# Reading a nanobody interface with an AraC family regulator

An arginine reaches from a loop of the target toward a cluster of aromatic side chains, placing a positive charge beside a largely nonpolar patch. The target is an AraC family transcriptional regulator, and the binder is a nanobody. What should it offer such a surface?

Target sequence: MIKELEQFSIFGVSALTNAKFESDVKTSQIIPLWKNFHQILSTPSEIYSVYYDYKNTLDLENLEYKVCVGVKEKEKGEKVLIKEGKYMLFEDFGKPEIITPKLWQEIYKFFKNSNLQRKFETDFDFYTANKVQIYIGIKE

Starting nanobody: QLQLVESGGGLVQAGGSMRLSCAASGSISDYLMGWHRQAPGKQRELVAAIFNRDTYYDDSVKGRFTISRDNTKNTVYLQMNSLKVEDTAVYYCARYWSGPSPTDYWGQGTQVTVSS

Folding the sequences together gives this model.
């Protein structure tokens, strides 16, 4: 389902990472980022994980990006913009630890077989109580 | 570079049982692990997944298949009971990661053939 979003901000903690770092627990930057986030904020009901500042977008094995874990309310931390535009929404109910990787698999398959192209400006996961939503920026 | 090697496939009669193993060359702790299958002329489909003790099963295998893991051996198992001819497929092990790039690892697959 395609969604049109207005620009908005999240506030949180960020890390620079790449596909190779995230393939190994010992080099992961995302795992300690979530640990840091939980030390700074109590368990909020709505959490964003925003992917931005992409580099090497033509070579996904070497994709470099920043990730920010945060909330929409003004808090301590870095302000990160989710850019306005068209997004493809992928969503499901269930445990985030199972649903989030499952949805990313659906995303890879979808864009491999689609005429729609990823924009690589901002993409984000949105977590609520029992639901995961992943928004993928798409070109017009 | 992580390697995943499936074993335990072969020929089995309908109604029978089979256990698949997936040995990883590195740690599988804190990762979602899963089994997919691909029947001839069909798309690869998720069969079962496990994160820690939390499990997921496709409706077609619920009650018949059990996924489990042994983190000390870096091994994932798929116990398949009450096998049906429609379970005939190549079964693939995967280690998943979430993110904007495809960083999942896949095994080479093991053939399961269920005869009537």
């Amino acid at each position: 389902m395609i969604k049109e979003l207005e620009q908005f901000s999240i506030f949180g903690v960020s890390a620079l990472t790449n596909a190779k770092f995230e393939s190994d627990v010992k080099t992961s930057q995302i795992i300690p980022l979530w640990k840091n986030f939980h030390q700074i904020l109590s368990t909020p009901s709505e959490i964003y994980s925003v992917y931005y500042d992409y580099k090497n977008t033509l070579d996904l094995e070497n994709l470099e990006y920043k990730v920010c874990v945060g909330v929409k309310e003004k808090e301590k931390g870095e302000k990160v913009l989710i850019k306005e535009g068209k997004y493809m929404l992928f969503e499901d109910f269930g445990k985030p630890e199972i649903i989030t990787p499952k949805l990313w698999q659906e995303i890879y398959k979808f864009f491999k077989n689609s005429n729609l192209q990823r924009k690589f400006e901002t993409d984000f996961d949105f977590y609520t109580a029992n639901k995961v939503q992943i928004y993928i920026g798409i070109k017009e | 570079q992580l390697q995943l090697v499936e074993s335990g496939g072969g020929l089995v009669q309908a109604g029978g049982s089979m256990r698949l193993s997936c040995a990883a060359s590195g740690s599988i702790s804190d990762y979602l692990m899963g089994w997919h299958r691909q029947a001839p002329g069909k798309q690869r489909e998720l069969v079962a997944a496990i994160f820690n003790r939390d499990t997921y099963y496709d409706d077609s295998v619920k009650g018949r298949f059990t996924i489990s893991r042994d983190n000390t051996k870096n091994t994932v198992y798929l116990q398949m009971n009450s096998l049906k001819v429609e379970d005939t497929a190549v079964y693939y092990c995967a280690r998943y990661w979430s993110g904007p790039s495809p960083t999942d690892y896949w095994g080479q697959g093991t053939q399961v053939t269920v005869s009537s």

Nothing here is measured: every structure and outcome comes from a model that predicts structures. Numbering is sequential along each chain, with no antibody scheme. Each step edits the running best, initially the starting nanobody, and residues are the binder's unless marked as the target's.

## Step 1: Asp54→Lys + Tyr96→Leu + Thr103→Trp

What comes of reversing a CDR2 charge while resizing two CDR3 side chains?

Prediction: The combination is expected to hurt. Beforehand, Asp54 forms a salt bridge with target Lys95, Tyr96 rests on target Gln105, and Thr103 grazes target Ala19. The variant cannot be placed reliably, so contacts do not identify the cause.

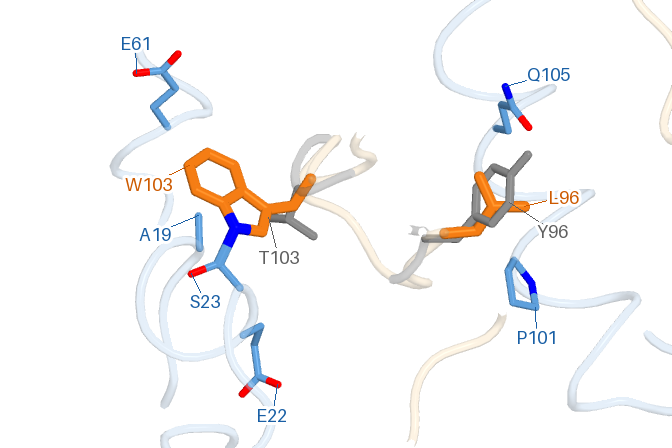
Thr103→Trp and Tyr96→Leu near target Ala19 and Gln105, with old side chains gray, new ones orange and target residues blue. Each close-up shows one of several predicted models, with close polar atoms joined by dashes; a bond that most other predictions lack is treated as absent in the text.

## Step 2: Asp54→Lys + Tyr96→Leu

What if Thr103 is left alone?

Prediction: Modelled affinity rises, making this the running best. Lys54 still lies against target Lys95 but forms its salt bridge with target Glu97, while Leu96 keeps the contact with target Gln105. Neither edit can be credited separately. Comparison with step 1 does show that Trp103 is unfavorable in this background.

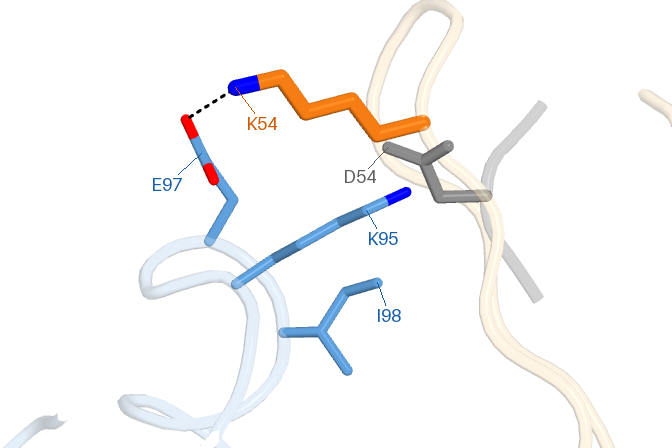
Asp54→Lys beside target Lys95, Glu97 and Ile98.

## Step 3: Ser29→Phe + Ala49→Ile + Asp104→Asn

How do added nonpolar bulk and one less negative charge fare?

Prediction: They are expected to help greatly, and all three carry forward. Ile49 reaches target Ile98 and Lys102, where alanine has no lasting contact. Asn104 preserves the hydrogen bond to target Gln105, and Phe29 gives up serine's faint touch on target Val25.

Elsewhere, Gln43 gains a hydrogen bond to target Asn113 and the Trp97 backbone gains one to target Gln105, while Tyr31 loses bonds to the target backbone. The nanobody may be settling differently, though no edit is isolated.

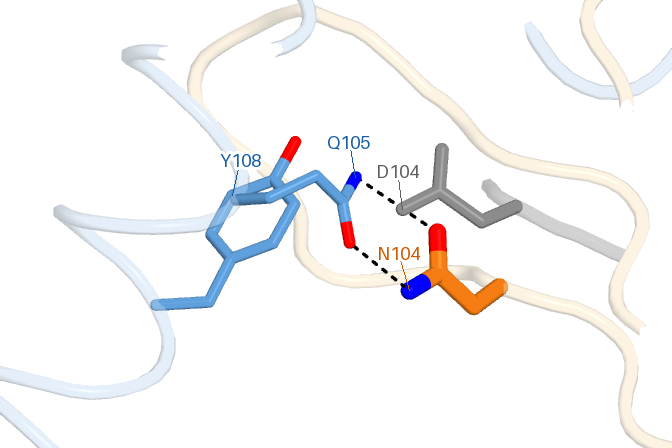
Asp104→Asn beside target Gln105 and Tyr108.

## Step 4: Ser98→Met + Gly99→Trp + Pro102→Phe

What does enlarging the CDR3 tip do?

Prediction: Computed affinity falls steeply. In the running best, Ser98 meets target Pro101, the Gly99 backbone hydrogen-bonds to target Tyr108, and Pro102 lies against target Leu60 and Tyr108. The variant has no dependable placement, perhaps because the enlarged loop no longer fits.

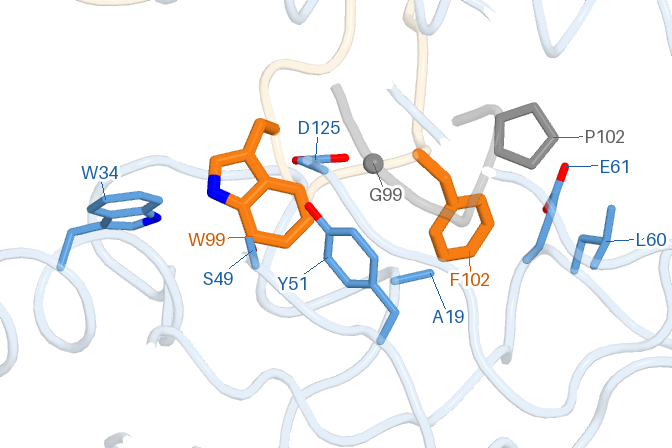
Pro102→Phe and Gly99→Trp, laid onto the earlier pose, near target Trp34, Tyr51 and Leu60.

## Step 5: Thr55→Trp

Does a large ring in CDR2 make a difference?

Prediction: Expected affinity is about unchanged, so Thr55 stays. Either side chain only brushes target Ile98, suggesting that extra bulk here finds little surface to cover.

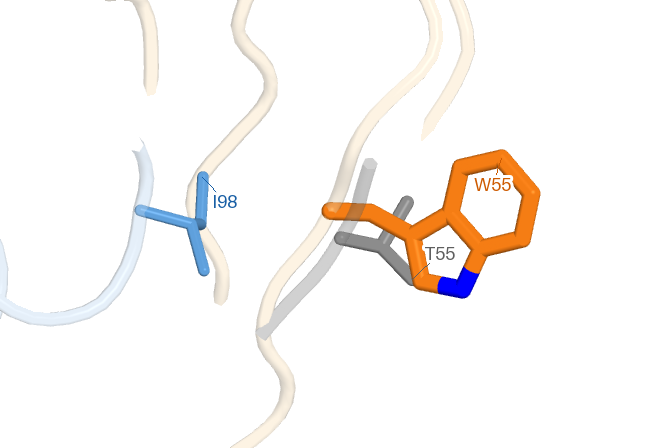
Thr55→Trp near target Ile98.

## Step 6: Leu32→Trp + Ser98→Thr

What happens when CDR1 and CDR3 side chains grow together?

Prediction: The pair is expected to hurt badly. Leu32 and Ser98 both lean on target Pro101, and their replacement leaves the binding arrangement uncertain. Crowding around that proline is plausible, from either edit or both.

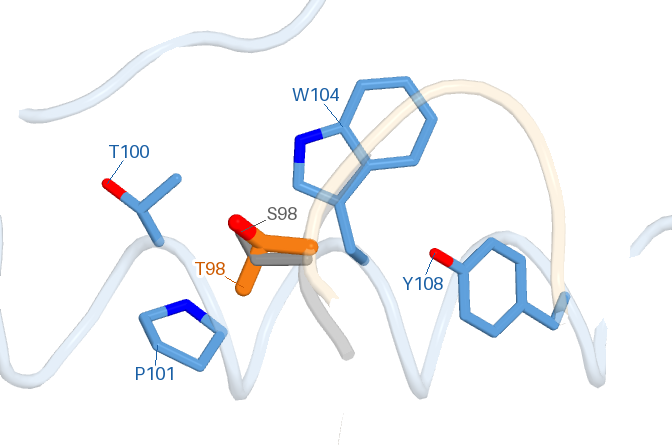
Ser98→Thr near target Thr100, Pro101 and Trp104.

## Step 7: Tyr56→Trp + Gly99→Ile + Pro102→Val

How about branched side chains in CDR3, with a larger CDR2 ring?

Prediction: Modelled affinity drops sharply. Before the edits, Tyr56 contacts target Lys102, while Gly99 and Pro102 engage target Tyr108. No trustworthy complex emerges afterward. Glycine and proline often shape turns, so the loop may lose its geometry.

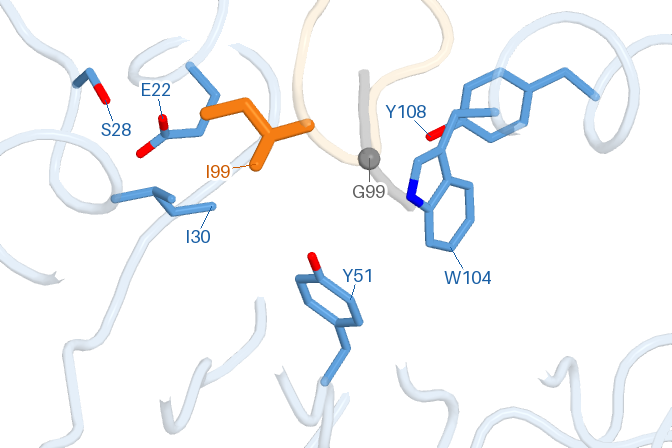
Gly99→Ile among target Ile30, Tyr51, Trp104 and Tyr108.

## Step 8: Leu96→Asn

What follows from a polar side chain of similar size?

Prediction: This edit alone is expected to hurt severely. Leu96 sits against target Gln105, whereas the asparagine variant finds no convincing position on the target. Tyrosine and leucine both support a complex, which suggests a need for nonpolar surface here.

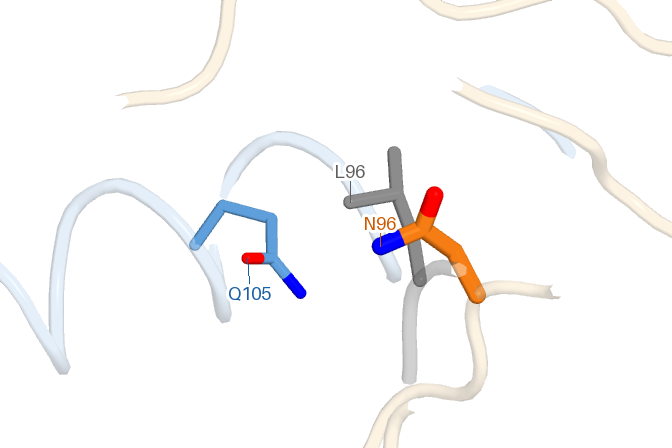
Leu96→Asn beside target Gln105.

## Step 9: Ser101→Gly

How much does this serine's side chain matter?

Prediction: Computed affinity holds roughly level, and Ser101 remains. Serine hydrogen-bonds to the backbone of target Leu60, touches target Leu63, and bonds through its own backbone to target Tyr108. Glycine merely skims the latter two. The contacts do not explain why this costs so little.

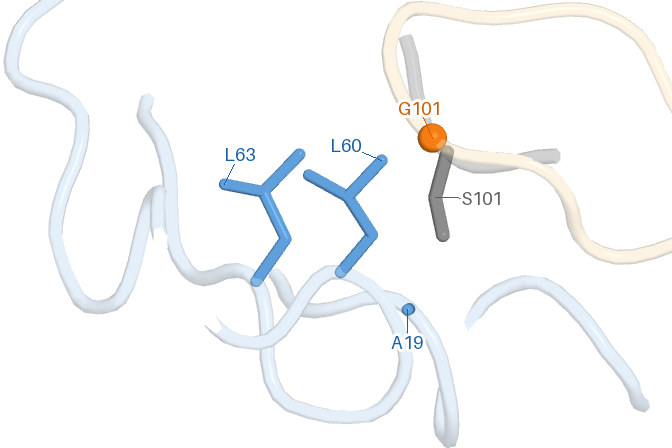
Ser101→Gly near target Ala19, Leu60 and Leu63.

## Step 10: Pro100→Glu

What does a negative charge do at the CDR3 tip?

Prediction: Expected affinity falls a long way. Pro100 nestles against target Tyr51, Tyr54 and Tyr65, its backbone bonded to target Arg118, the arginine beside the aromatic cluster. Glutamate makes a salt bridge with that arginine and hydrogen bonds to target Tyr54 and Tyr108.

However, it also approaches the negative target Asp123, and Gly99 loses its bond to target Tyr108. Repulsion and the cost of burying a charge probably outweigh the new bonds.

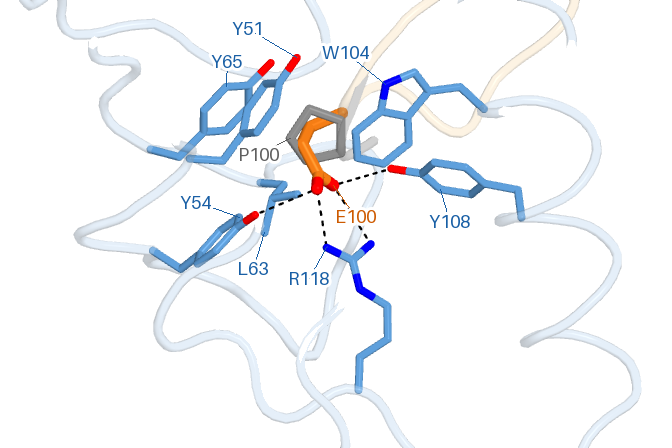
Pro100→Glu among target Tyr51, Tyr54, Tyr65 and Arg118.

## Step 11: Leu32→Val

What if this CDR1 side chain is shortened?

Prediction: The edit is expected to help, and Val32 joins the running best. It keeps leucine's contact with target Pro101, while Ser98 shifts from that proline to target Trp104. The smaller side chain may let CDR3 seat more comfortably.

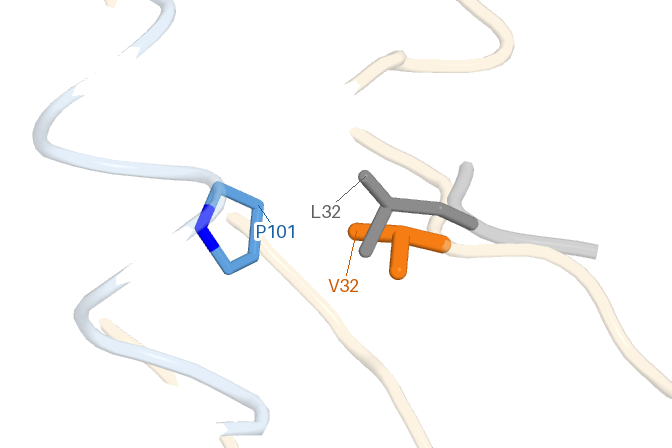
Leu32→Val beside target Pro101.

## Step 12: Gly99→Ile + Ser101→Pro

How does a stiffer CDR3 fare?

Prediction: Modelled affinity plunges. Gly99 and Ser101 both bond through their backbones to target Tyr108, and the variant's placement is unresolved. Proline lacks an amide hydrogen and isoleucine cannot turn as glycine does, so either could disturb the loop.

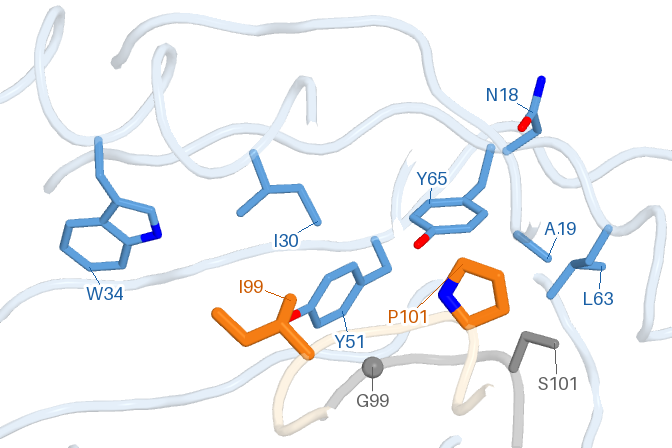
Ser101→Pro and Gly99→Ile, laid onto the earlier pose, near target Ile30, Tyr51 and Leu63.

## Step 13: Asp30→Leu + Tyr56→Ser

What results from removing a charge and a ring?

Prediction: Little change in affinity is expected, and the running best stands. Contacts thin between position 30 and target Val25, and between position 56 and target Lys102. They may contribute little, or the edits may offset each other.

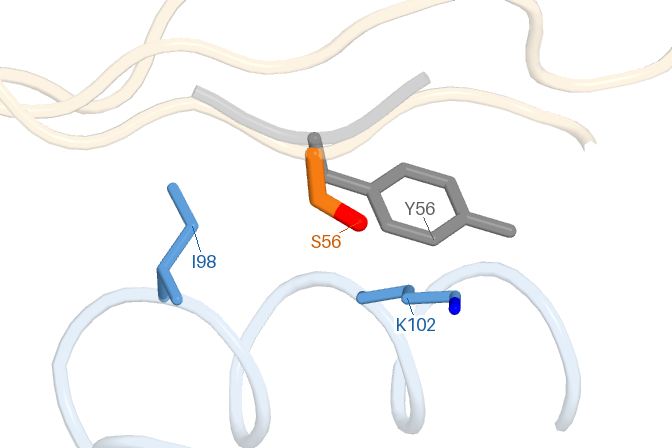
Tyr56→Ser near target Ile98 and Lys102.

## Step 14: Pro100→Ala

Can a small, neutral residue replace this proline?

Prediction: Computed affinity falls, though less than with glutamate. Alanine keeps the contacts with target Tyr51, Tyr54 and Tyr65 and the backbone bond to target Arg118. Since the partners stay the same, the difference may lie in proline's rigidity or fuller shape.

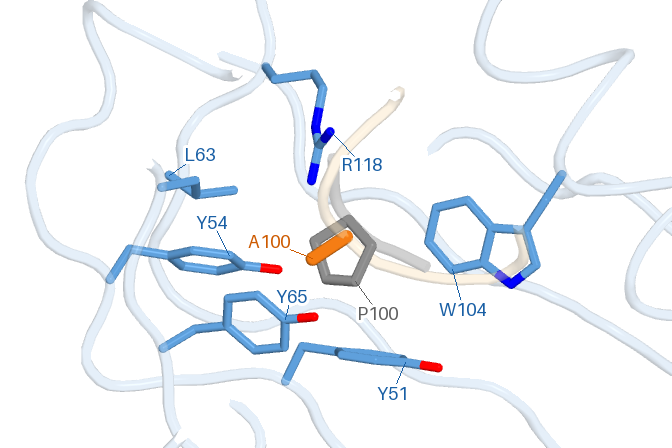
Pro100→Ala among target Tyr51, Tyr54, Tyr65 and Arg118.

## Step 15: Tyr56→Gln + Arg95→Ala + Ser98→Thr

What if two large residues shrink while a serine gains a methyl group?

Prediction: Together they are expected to hurt greatly. Beforehand, Tyr56 meets target Lys102, Arg95 bonds to the backbone of target Ser23, and Ser98 touches target Trp104. The new contacts cannot be read with confidence. Thr98 also appears in step 6, but again has company, so its role is unclear.

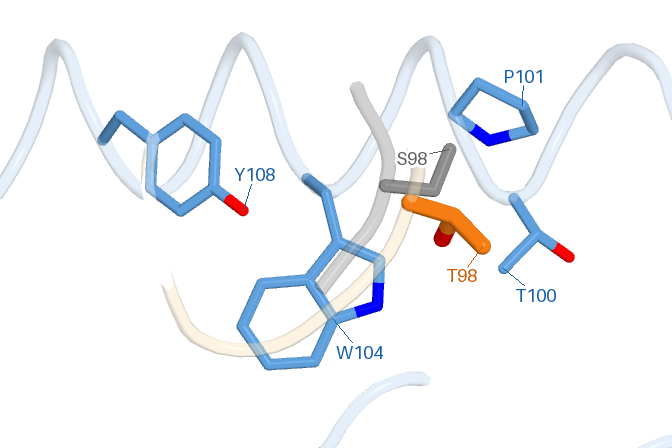
Ser98→Thr beside target Pro101, Trp104 and Tyr108.

## Step 16: Ser98→Asp + Thr103→Trp

How does Trp103 fare alongside an aspartate?

Prediction: Modelled affinity rises, and both edits carry forward. Where threonine only grazes target Ala19, Trp103 spreads over target Asn18, Ala19, Glu22, Leu63 and Tyr65 and bonds to the backbone of target Leu60. Asp98 keeps serine's contact with target Trp104, adds a backbone hydrogen bond to it, and reaches target Thr100 and Pro101.

Trp103 is unfavorable in step 1, so Asp98 or the intervening edits may be what accommodates it.

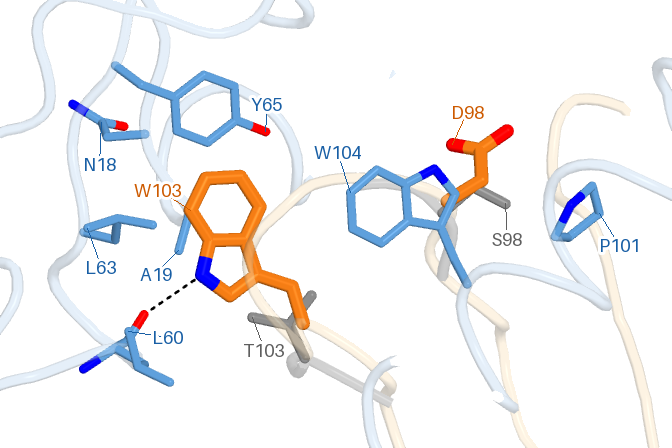
Thr103→Trp and Ser98→Asp near target Ala19, Leu60, Tyr65 and Trp104.

## Step 17: Tyr31→Ser + Lys54→His

What happens when CDR1 loses a ring and CDR2 gains one?

Prediction: A large fall in affinity is expected. Tyr31 covers target Val25 and bonds to the backbone of target Ser23, but serine holds neither. His54 keeps lysine's neighbors yet loses the salt bridge to target Glu97. Either loss could be responsible.

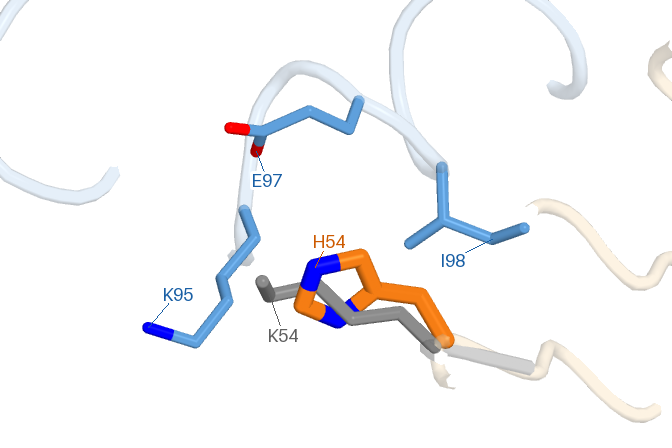
Lys54→His beside target Lys95, Glu97 and Ile98.

## Step 18: Asp30→Thr

What does a neutral, branched residue do here?

Prediction: It is expected to hurt. Threonine makes only glancing contact with target Val25, where aspartate sits closely, and Tyr31 also slips off that valine. Leu30 loosens its own contact in step 13 without a net cost, so the wider shift may matter more.

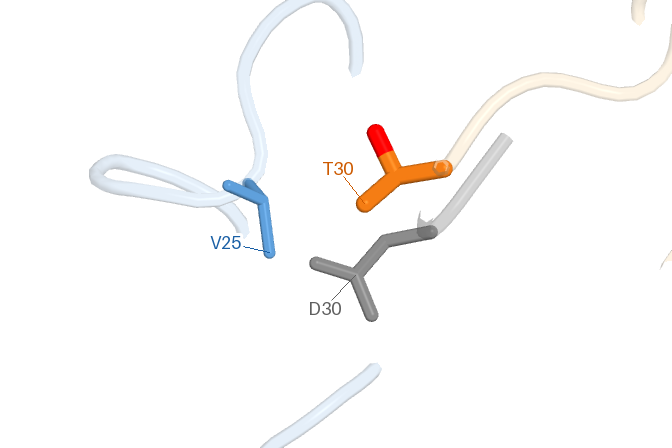
Asp30→Thr beside target Val25.

## What this target wants

The overall best is the step 16 design, with a confidently modelled interface and predicted affinity far above the start. It carries Ser29→Phe + Leu32→Val + Ala49→Ile + Asp54→Lys + Tyr96→Leu + Ser98→Asp + Thr103→Trp + Asp104→Asn.

Final sequence: QLQLVESGGGLVQAGGSMRLSCAASGSIFDYVMGWHRQAPGKQRELVAIIFNRKTYYDDSVKGRFTISRDNTKNTVYLQMNSLKVEDTAVYYCARLWDGPSPWNYWGQGTQVTVSS

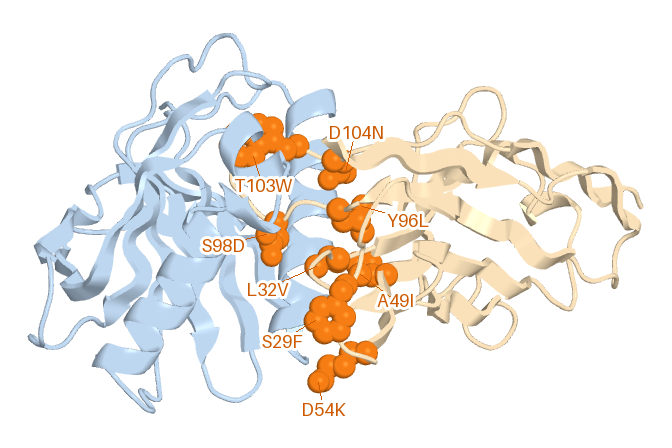
The final complex, target pale blue and binder pale orange, with side chains that differ from the start as orange spheres.

The predictions favor a compact CDR3 turn, with Pro100 against the target's aromatic cluster and Arg118, and Gly99 and Pro102 beside target Tyr108. Around it, they favor a nonpolar residue at 96, a small hydrophobic one at 32, and Asp98 together with Trp103. Tyr31 near target Val25, Lys54 opposite target Glu97, and the Phe29, Ile49 and Asn104 set are supported only through combined edits. Positions 55 and 101 tolerate tryptophan and glycine respectively.

The predictions disfavor glutamate or alanine at 100, asparagine at 96, threonine at 30, and combinations that put bulk at 99. At the CDR3 tip, they favor keeping the loop's shape over adding polar bonds.